# Side chains at the interface of a minibinder and NsrR_2

An arginine near the end of a target helix was the most distinctive residue of this site. In the starting model it hydrogen-bonded to the backbone of a binder loop, paired with an aspartate and lay against a phenylalanine ring. It belongs to the bacterial protein NsrR_2, the target of this 67-residue minibinder.

Target sequence: MQLDKFTDYALRVLMTLAVRAPERVPALHIAATFGVSENHVSKVATRLVREGFVVSERGRTGGLVLARAAELIRVGEVVRAVRGNDPVVECFGPNRSCLILPACGLRPALAQAQEAFFAALDVYTLADITRSRATLAEFLGD

Starting binder: SLKAYVAANPYSDDAFFALMDRMFDLLDEWKRTGDPEALAELEDLMQFALENMPGMDDVVDIFYEQI

Here is the predicted structure of the unmutated complex.
């Protein structure tokens, strides 16, 4: 399974805000950091606002900030919210143009793999992945 | 129309993203050309969103930072 660029940038925006919290960070600054257009960051930000991860304030000292503390945001929660119902593979999506409708066994197996992927990410909060000393003990299982 | 669709479906993700697509197209046009009609339509859609959709203050603020 491959994360698309939109999901990748959503996580990068959130990580930047987590590192800089409680400072508000303008979209232009984030865009410069990642070498992408301000509009690209802004499109990602509007989705994150809608999903409840980010708030924005206008003005000279305005910008983006996390809507919740980084310790309260699970990585899997973000990925699920941003991807929505996107299929693991194109042929399972609403397109239905896949000429190879696989046997029933493939579809449920891929769905289970996708959920396992999200569940693995649920172990980590945004705070965990933005610390230089992310706790290895939590990763290795208590 | 886009406004009619959004007004009838203020909580729909499809309506939200359709409005965002149009607003970002207008923002790109404004930045590229300086066309005052593109800016005027963008500001009109921003006000429409505030009046007809829940929770749009923070979304609209993202656009204000760029104009």
């Amino acid at each position: 399974m491959q994360l698309d660029k939109f999901t990748d940038y959503a996580l990068r925006v959130l990580m930047t805000l987590a590192v800089r919290a409680p400072e508000r960070v303008p979209a232009l600054h984030i865009a410069a950091t990642f070498g992408v257009s301000e509009n690209h960051v802004s499109k990602v930000a509007t989705r994150l606002v809608r999903e409840g991860f980010v708030v924005s304030e206008r003005g000279r000292t305005g910008g983006l900030v996390l809507a919740r503390a980084a310790e309260l945001i699970r990585v899997g929660e973000v990925v699920r919210a941003v991807r929505g119902n996107d299929p693991v593979v194109e042929c399972f999506g609403p397109n239905r143009s896949c000429l190879i409708l696989p046997a029933c066994g493939l579809r449920p197996a891929l769905a289970q793999a996708q959920e396992a992927f999200f569940a693995a990410l649920d172990v980590y909060t945004l705070a965990d992945i933005t610390r230089s000393r992310a706790t290895l003990a939590e990763f290795l299982g208590d | 129309s886009l406004k009619a669709y959004v007004a009838a479906n203020p909580y729909s993700d499809d309506a939200f993203f359709a409005l965002m697509d149009r607003m970002f197209d207008l923002l790109d046009e404004w930045k590229r050309t300086g066309d005052p009609e593109a800016l005027a339509e963008l500001e009109d859609l921003m006000q429409f969103a505030l009046e007809n959709m829940p929770g749009m203050d923070d979304v609209v603020d993202i656009f204000y930072e760029q104009i």

All structures and effects on binding described here were computed, and none was measured.

The binder's helix 2 ran along the target helix that carries N39, T46 and that arginine, R50. Helix 4 met the same target helix and reached across to the strand and loop from V55 to R58. At each step, a script made one or two swaps in the best design so far.

## The central helix and its polar borders

The first step, F24→D, was predicted to impair binding. In helix 2, the binder's F24 had rested against S42, K43 and T46 of the target, and with aspartate there the complex could not be modelled reliably. Those target residues are polar, but their carbon atoms offer a surface that a ring can cover and a short carboxylate probably cannot.

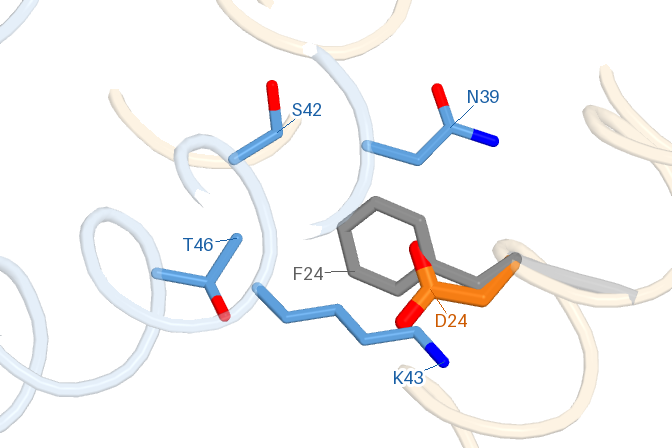
F24→D laid onto the earlier pose, with the old side chain gray, the new one orange and target residues N39, S42, K43 and T46 blue. Each close-up shows one of several predicted models, with close polar atoms joined by dashes; the text goes by what most predictions agree on, which may be fewer bonds.

D61→N/Q66→R came out weaker than the starting design in the prediction. In helix 4, D61 had formed a salt bridge with target R58, while Q66 had leaned on target E38 and hydrogen-bonded to S42. The variant had no dependable placement, and this step alone could not separate the effects of removing a negative charge and adding a positive one.

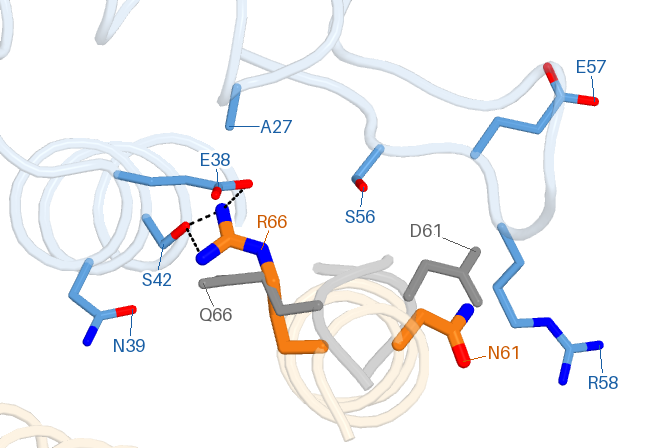
D61→N/Q66→R, with target residues including E38, S42, S56 and R58.

When L27→N/K31→H was introduced, modelled binding declined. Both helix 2 positions had faced target N39, L27 only grazing it and K31 donating a hydrogen bond. The new contacts were uncertain. Histidine may have lacked the reach of lysine, or asparagine may have supported the helix less well than leucine.

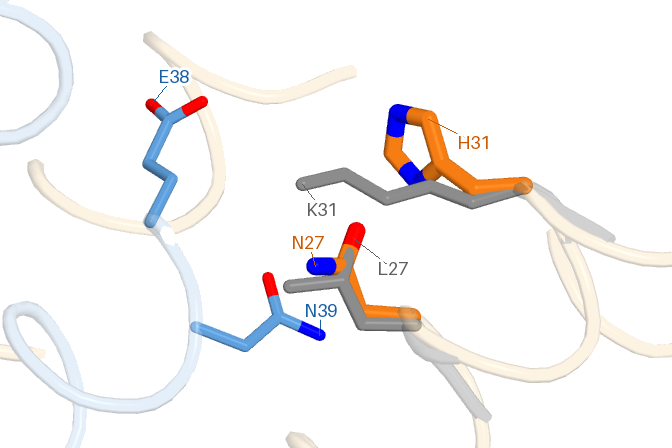
L27→N/K31→H laid onto the earlier pose, beside target E38 and N39.

With D13→E/D61→A, the binder was expected to bind less tightly. Each aspartate had paired with a target arginine, D13 with R50 and D61 with R58. Glutamate keeps the charge but carries it farther out, and alanine offers no polar group at all. Without a trustworthy pose, either swap could have been responsible.

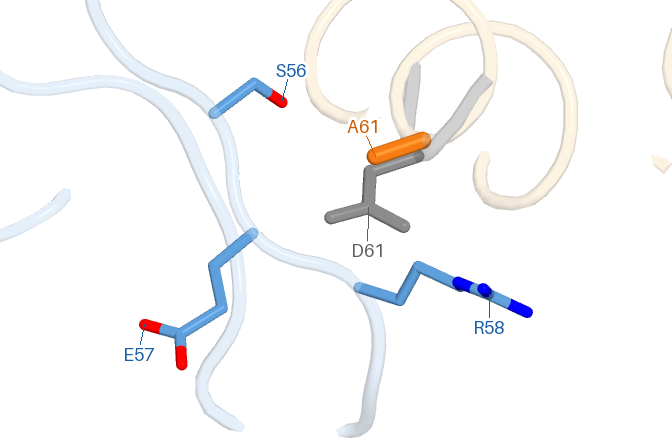
The D61→A swap, with target S56, E57 and R58.

## Helix 4 and the neighbouring strand

Taking the starting design as the baseline, V59→F lowered predicted affinity. The binder's V59 had sat against T46 and V49 of the target, and the variant found no convincing position. Phenylalanine is also hydrophobic, so the likelier trouble was size: a ring here may hold the two helices apart.

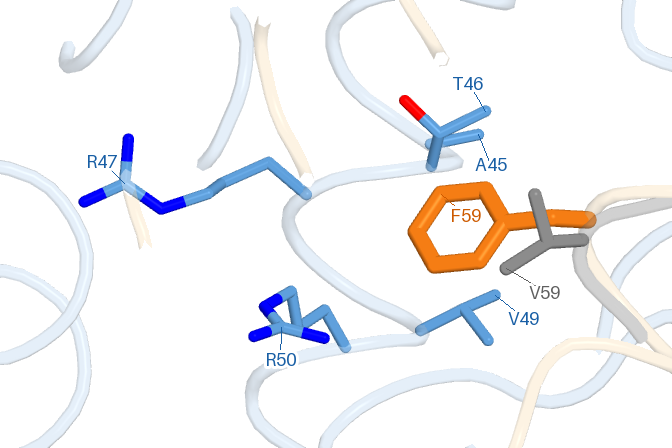
V59→F laid onto the earlier pose, near target T46, V49 and R50.

I62→V, the loss of a single carbon, impaired computed binding. The binder's I62 had nestled among target S42, A45, T46 and L64, between helix and strand. No clear binding mode emerged with valine, which presumably left part of that hollow unfilled.

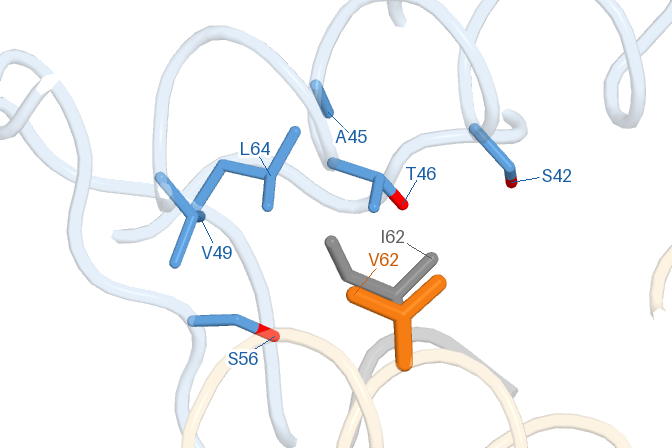
I62→V among target S42, A45, T46, V49, S56 and L64.

D61→N, set against the starting design, was predicted to be far stronger. The binder's N61 gave up the salt bridge to target R58 but still lay against that side chain, and it gained a hydrogen bond to the backbone of target S56. An amide can donate a hydrogen bond where a carboxylate cannot, which may suit an exposed strand edge better. This became the best design so far, and N61 was carried forward. Since the same swap had lost in the company of Q66→R, the arginine was the likely liability in that pair.

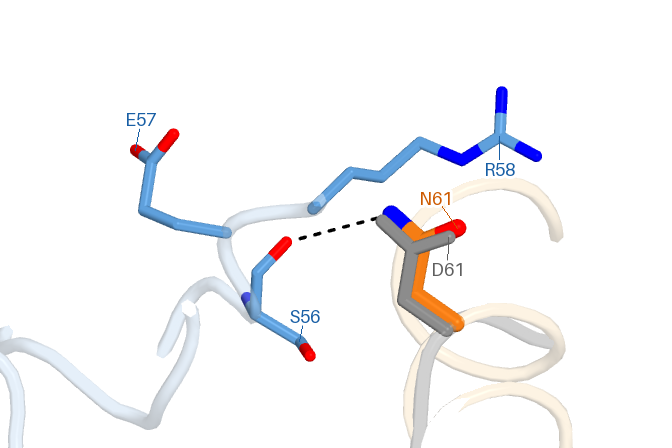
D61→N beside target S56, E57 and R58.

## Along the target helix, from N39 to R50

When D28→I was introduced into the N61 design, predicted binding declined sharply. The binder's D28, hydrogen-bonded to target N39 at the start, now only brushed it, and the isoleucine variant could not be placed with confidence. So light a contact does not explain so large a loss, although a hydrophobic group may be unwelcome at this polar edge.

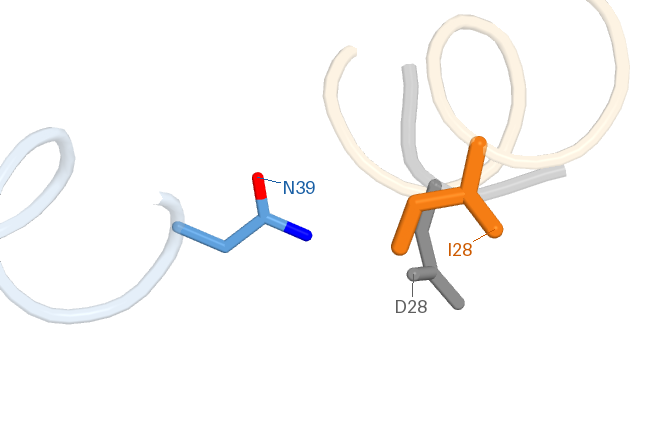
D28→I next to target N39.

With F24→I/I62→V, the binder was expected to bind much less tightly. F24 and I62 had converged on target S42 and T46 from separate binder helices, and shrinking both left the pose unresolved. I62→V had already been unfavourable alone, so the cost of isoleucine at 24 could not be read from this step.

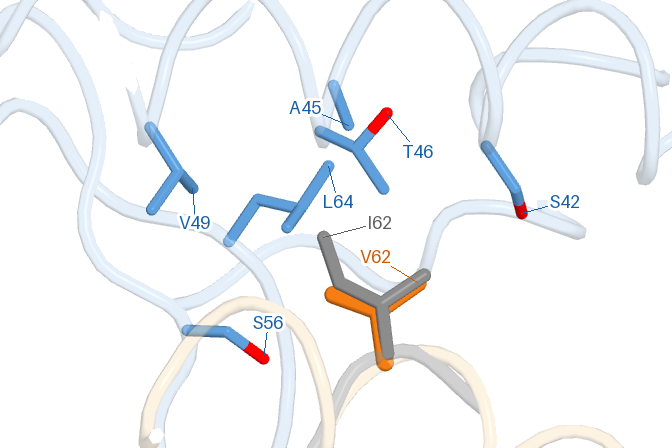
The I62→V swap laid onto the earlier pose, among target S42, A45, T46 and L64.

Relative to the best design so far, F16→D/M20→Q greatly lowered computed affinity. On successive turns of helix 2, F16 had covered target T46 and R50, and M20 had also touched T46. The new arrangement was uncertain, but making both positions polar probably stripped away much of the threonine's hydrophobic cover.

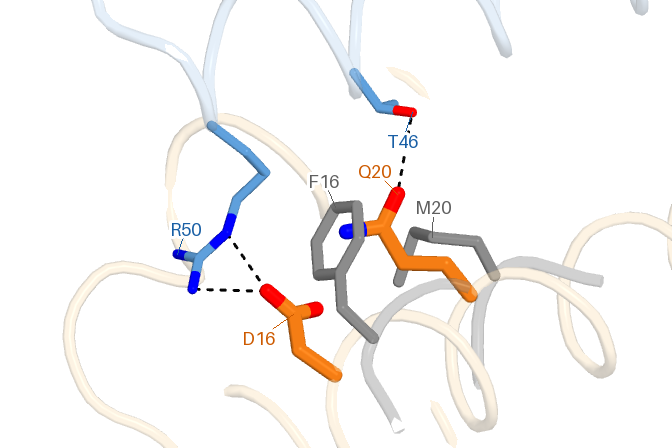
F16→D/M20→Q, with target T46 and R50.

D58→V/I62→T was predicted to impair binding severely. In helix 4, D58 had lain against target V49 and V55, so valine might have seemed a natural match. Its companion swap, however, put a smaller, hydroxyl-bearing side chain in the hollow that I62 had filled. No reliable complex resulted, and any merit of the valine stayed hidden.

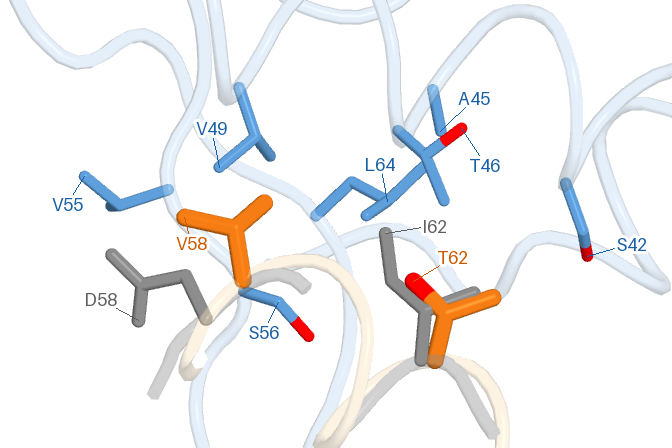
D58→V/I62→T laid onto the earlier pose, with target T46, V49, V55 and L64.

F24→N was much weaker than the best design so far in the calculation. The ring's contacts with target S42, K43 and T46 gave way to an ill-defined interface. Neutral asparagine had now lost at this position, as aspartate had, which suggested that the missing hydrophobic bulk mattered regardless of charge.

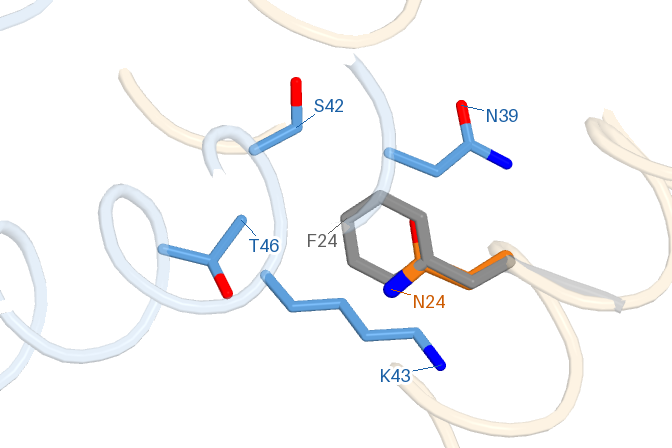
F24→N laid onto the earlier pose, facing target N39, S42, K43 and T46.

## The patch around V49 and its surroundings

When K31→N/D58→L was introduced, modelled binding fell steeply. In the N61 design, the binder's K31 had made a salt bridge with target E38 as well as its hydrogen bond to N39, and D58 had touched target V49 and V55. The variant lacked a credible pose. Asparagine cannot supply lysine's charge, and leucine may have fitted poorly at 58, but the two effects were not separable.

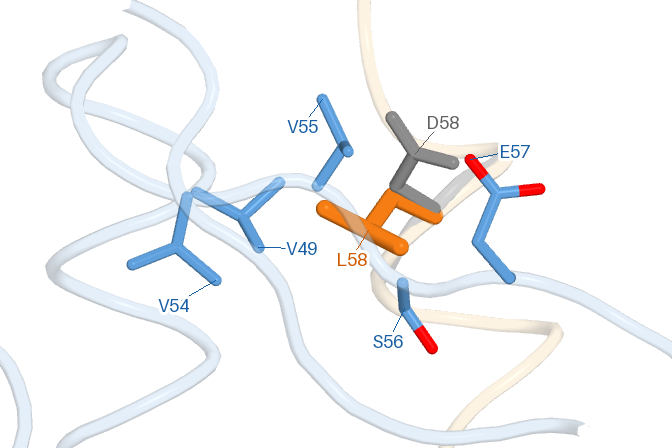
The D58→L swap laid onto the earlier pose, near target V49, V55 and S56.

With V59→W, the binder was expected to hold the target far less tightly. Valine had fitted against target T46 and V49, whereas the tryptophan variant had no settled position. Together with the phenylalanine result, this pointed to a space too shallow for an aromatic side chain.

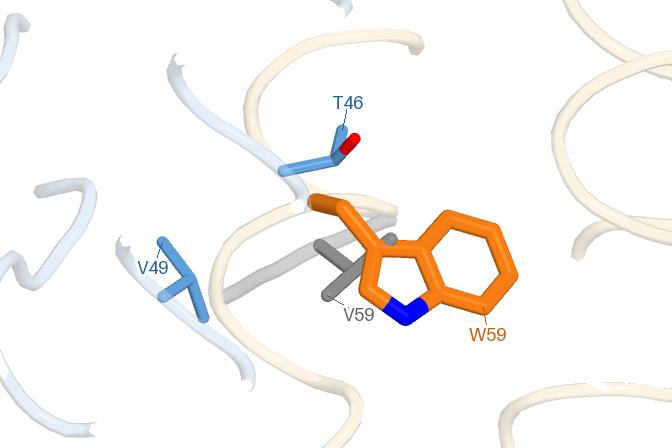
V59→W laid onto the earlier pose, against target T46 and V49.

With the best design so far as the baseline, V59→M/F63→N lowered predicted affinity by a wide margin. Methionine replaced the compact valine facing target T46 and V49, and asparagine replaced a ring that had only skimmed T46. The resulting contacts could not be trusted. Crowding at 59 was plausible, as was a role for F63 in the binder's own core.

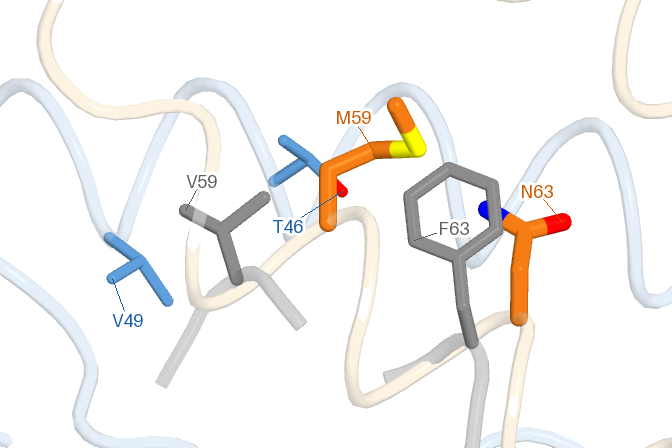
V59→M/F63→N, with target T46 and V49.

V6→L/N61→D strongly impaired computed binding. V6, in the binder's helix 1, had made no lasting contact with the target, while N61 had held the backbone of target S56 and touched R58. The variant's placement was doubtful. Reversing the favourable swap at 61 was the simplest explanation, though leucine could also have disturbed the fold.

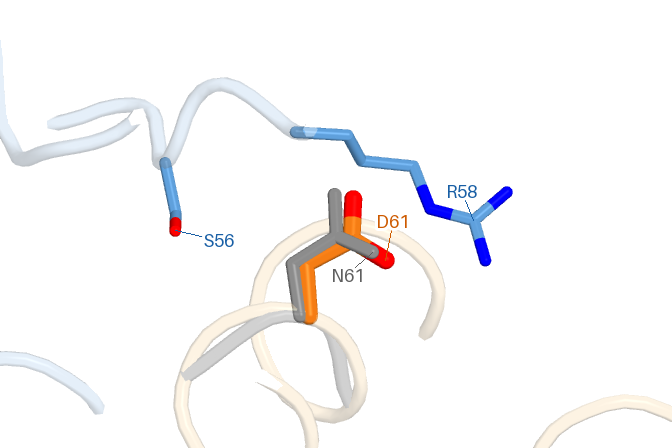
The N61→D swap laid onto the earlier pose, beside target S56 and R58.

F16→Q/V59→S was predicted to be far weaker than the best design so far. The binder's F16 and V59 had between them covered target T46, V49 and R50, and their polar replacements yielded no well-defined complex. Lost hydrophobic contact was the probable cause, without any way to apportion it.

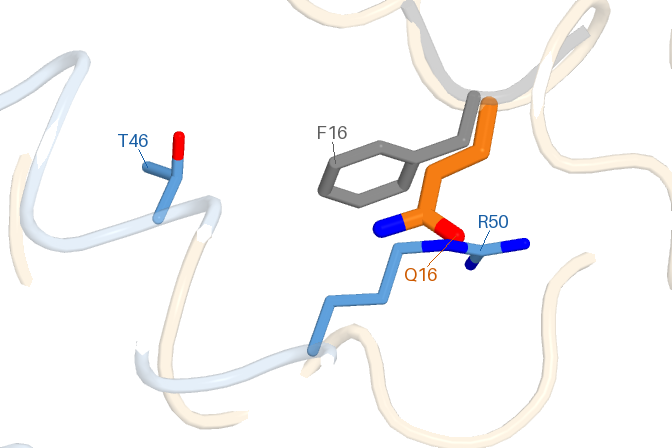
The F16→Q swap laid onto the earlier pose, with target T46 and R50.

## The arginines around the rim

When F17→E/E65→N was introduced, predicted binding improved. The binder's F17 had rested on target R47, and E17 formed a salt bridge with it instead. In helix 4, E65 had scarcely reached target E57, whereas N65 hydrogen-bonded to the backbone of target E57 and G59 and lay against R58. The binder's N61 also settled against target S56.

Both swaps made chemical sense: one gave an arginine a countercharge, and the other replaced an acid near another acid with an amide able to bind backbone. Neither was tried alone, so the credit belonged to the pair. Both were carried forward in the new best design so far.

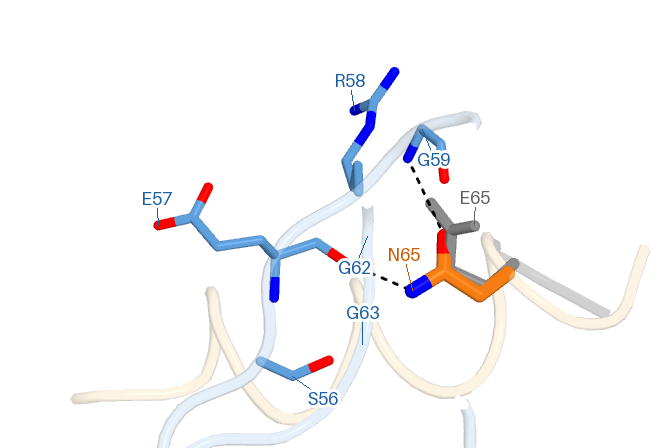
The E65→N swap, with target residues including S56, E57, R58 and G59.

With D13→A/F16→D, the binder was expected to bind much less tightly than that design. A13 lost the salt bridge to target R50 and made no steady contact in its place. D16 still touched R50 and formed its own salt bridge with it, and the binder's V59 gained a contact there too. However, position 16 no longer covered target T46, the backbone of binder Y11 and S12 let go of R50, and E17 lost its pairing with target R47. Moving the acid one helical turn apparently preserved a charge pair at the expense of the network around it.

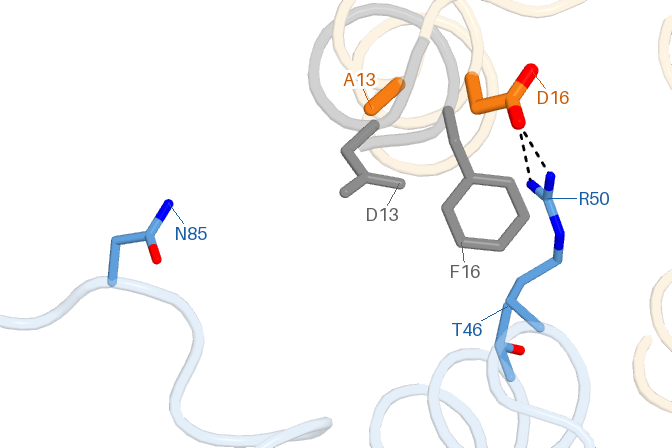
D13→A/F16→D, with target T46, R50 and N85.

## The interface as a whole

The best design overall carried F17→E/D61→N/E65→N. It was predicted to bind far better than the start, and its interface was modelled with confidence.

Final binder: SLKAYVAANPYSDDAFEALMDRMFDLLDEWKRTGDPEALAELEDLMQFALENMPGMDDVVNIFYNQI

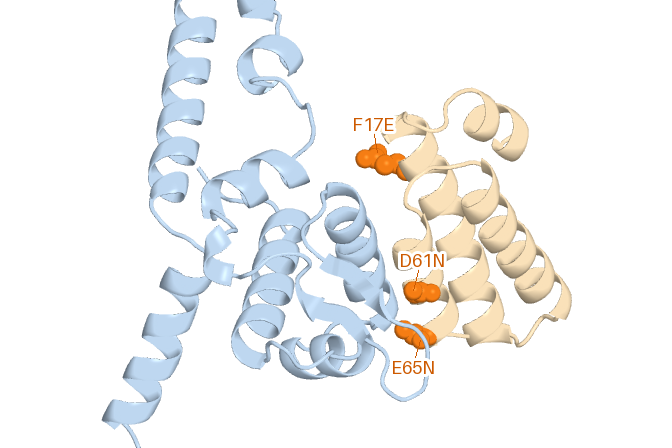
The final complex, with the target pale blue, the binder pale orange and the changed side chains E17, N61 and N65 as orange spheres.

For this target, the predictions favoured a hydrophobic centre fitted closely around T46. On the binder, that meant F16, M20 and F24 from helix 2, with a compact valine at 59 and a full-length isoleucine at 62 from helix 4. The evidence was most direct at 24, 59 and 62, which were each changed alone.

Around that centre, they favoured polar groups matched to their neighbours. Asparagines at binder positions 61 and 65 engaged the target backbone from S56 to G59. Acids at 13 and 17 paired with target R50 and R47, while the loop backbone at 11 and 12 also held R50. At the other end, the preferred design kept L27, D28, K31 and Q66 facing target E38, N39 and S42.

The predictions argued against small polar residues at binder position 24, aromatics at 59, a shorter side chain at 62, isoleucine at 28 and arginine at 66. Replacements of F16 or D58 also fared badly, though only ever tested in pairs. Nor did a target arginine always call for an acid: beside R58, the models preferred a neutral amide that reached the backbone to an aspartate that made a salt bridge.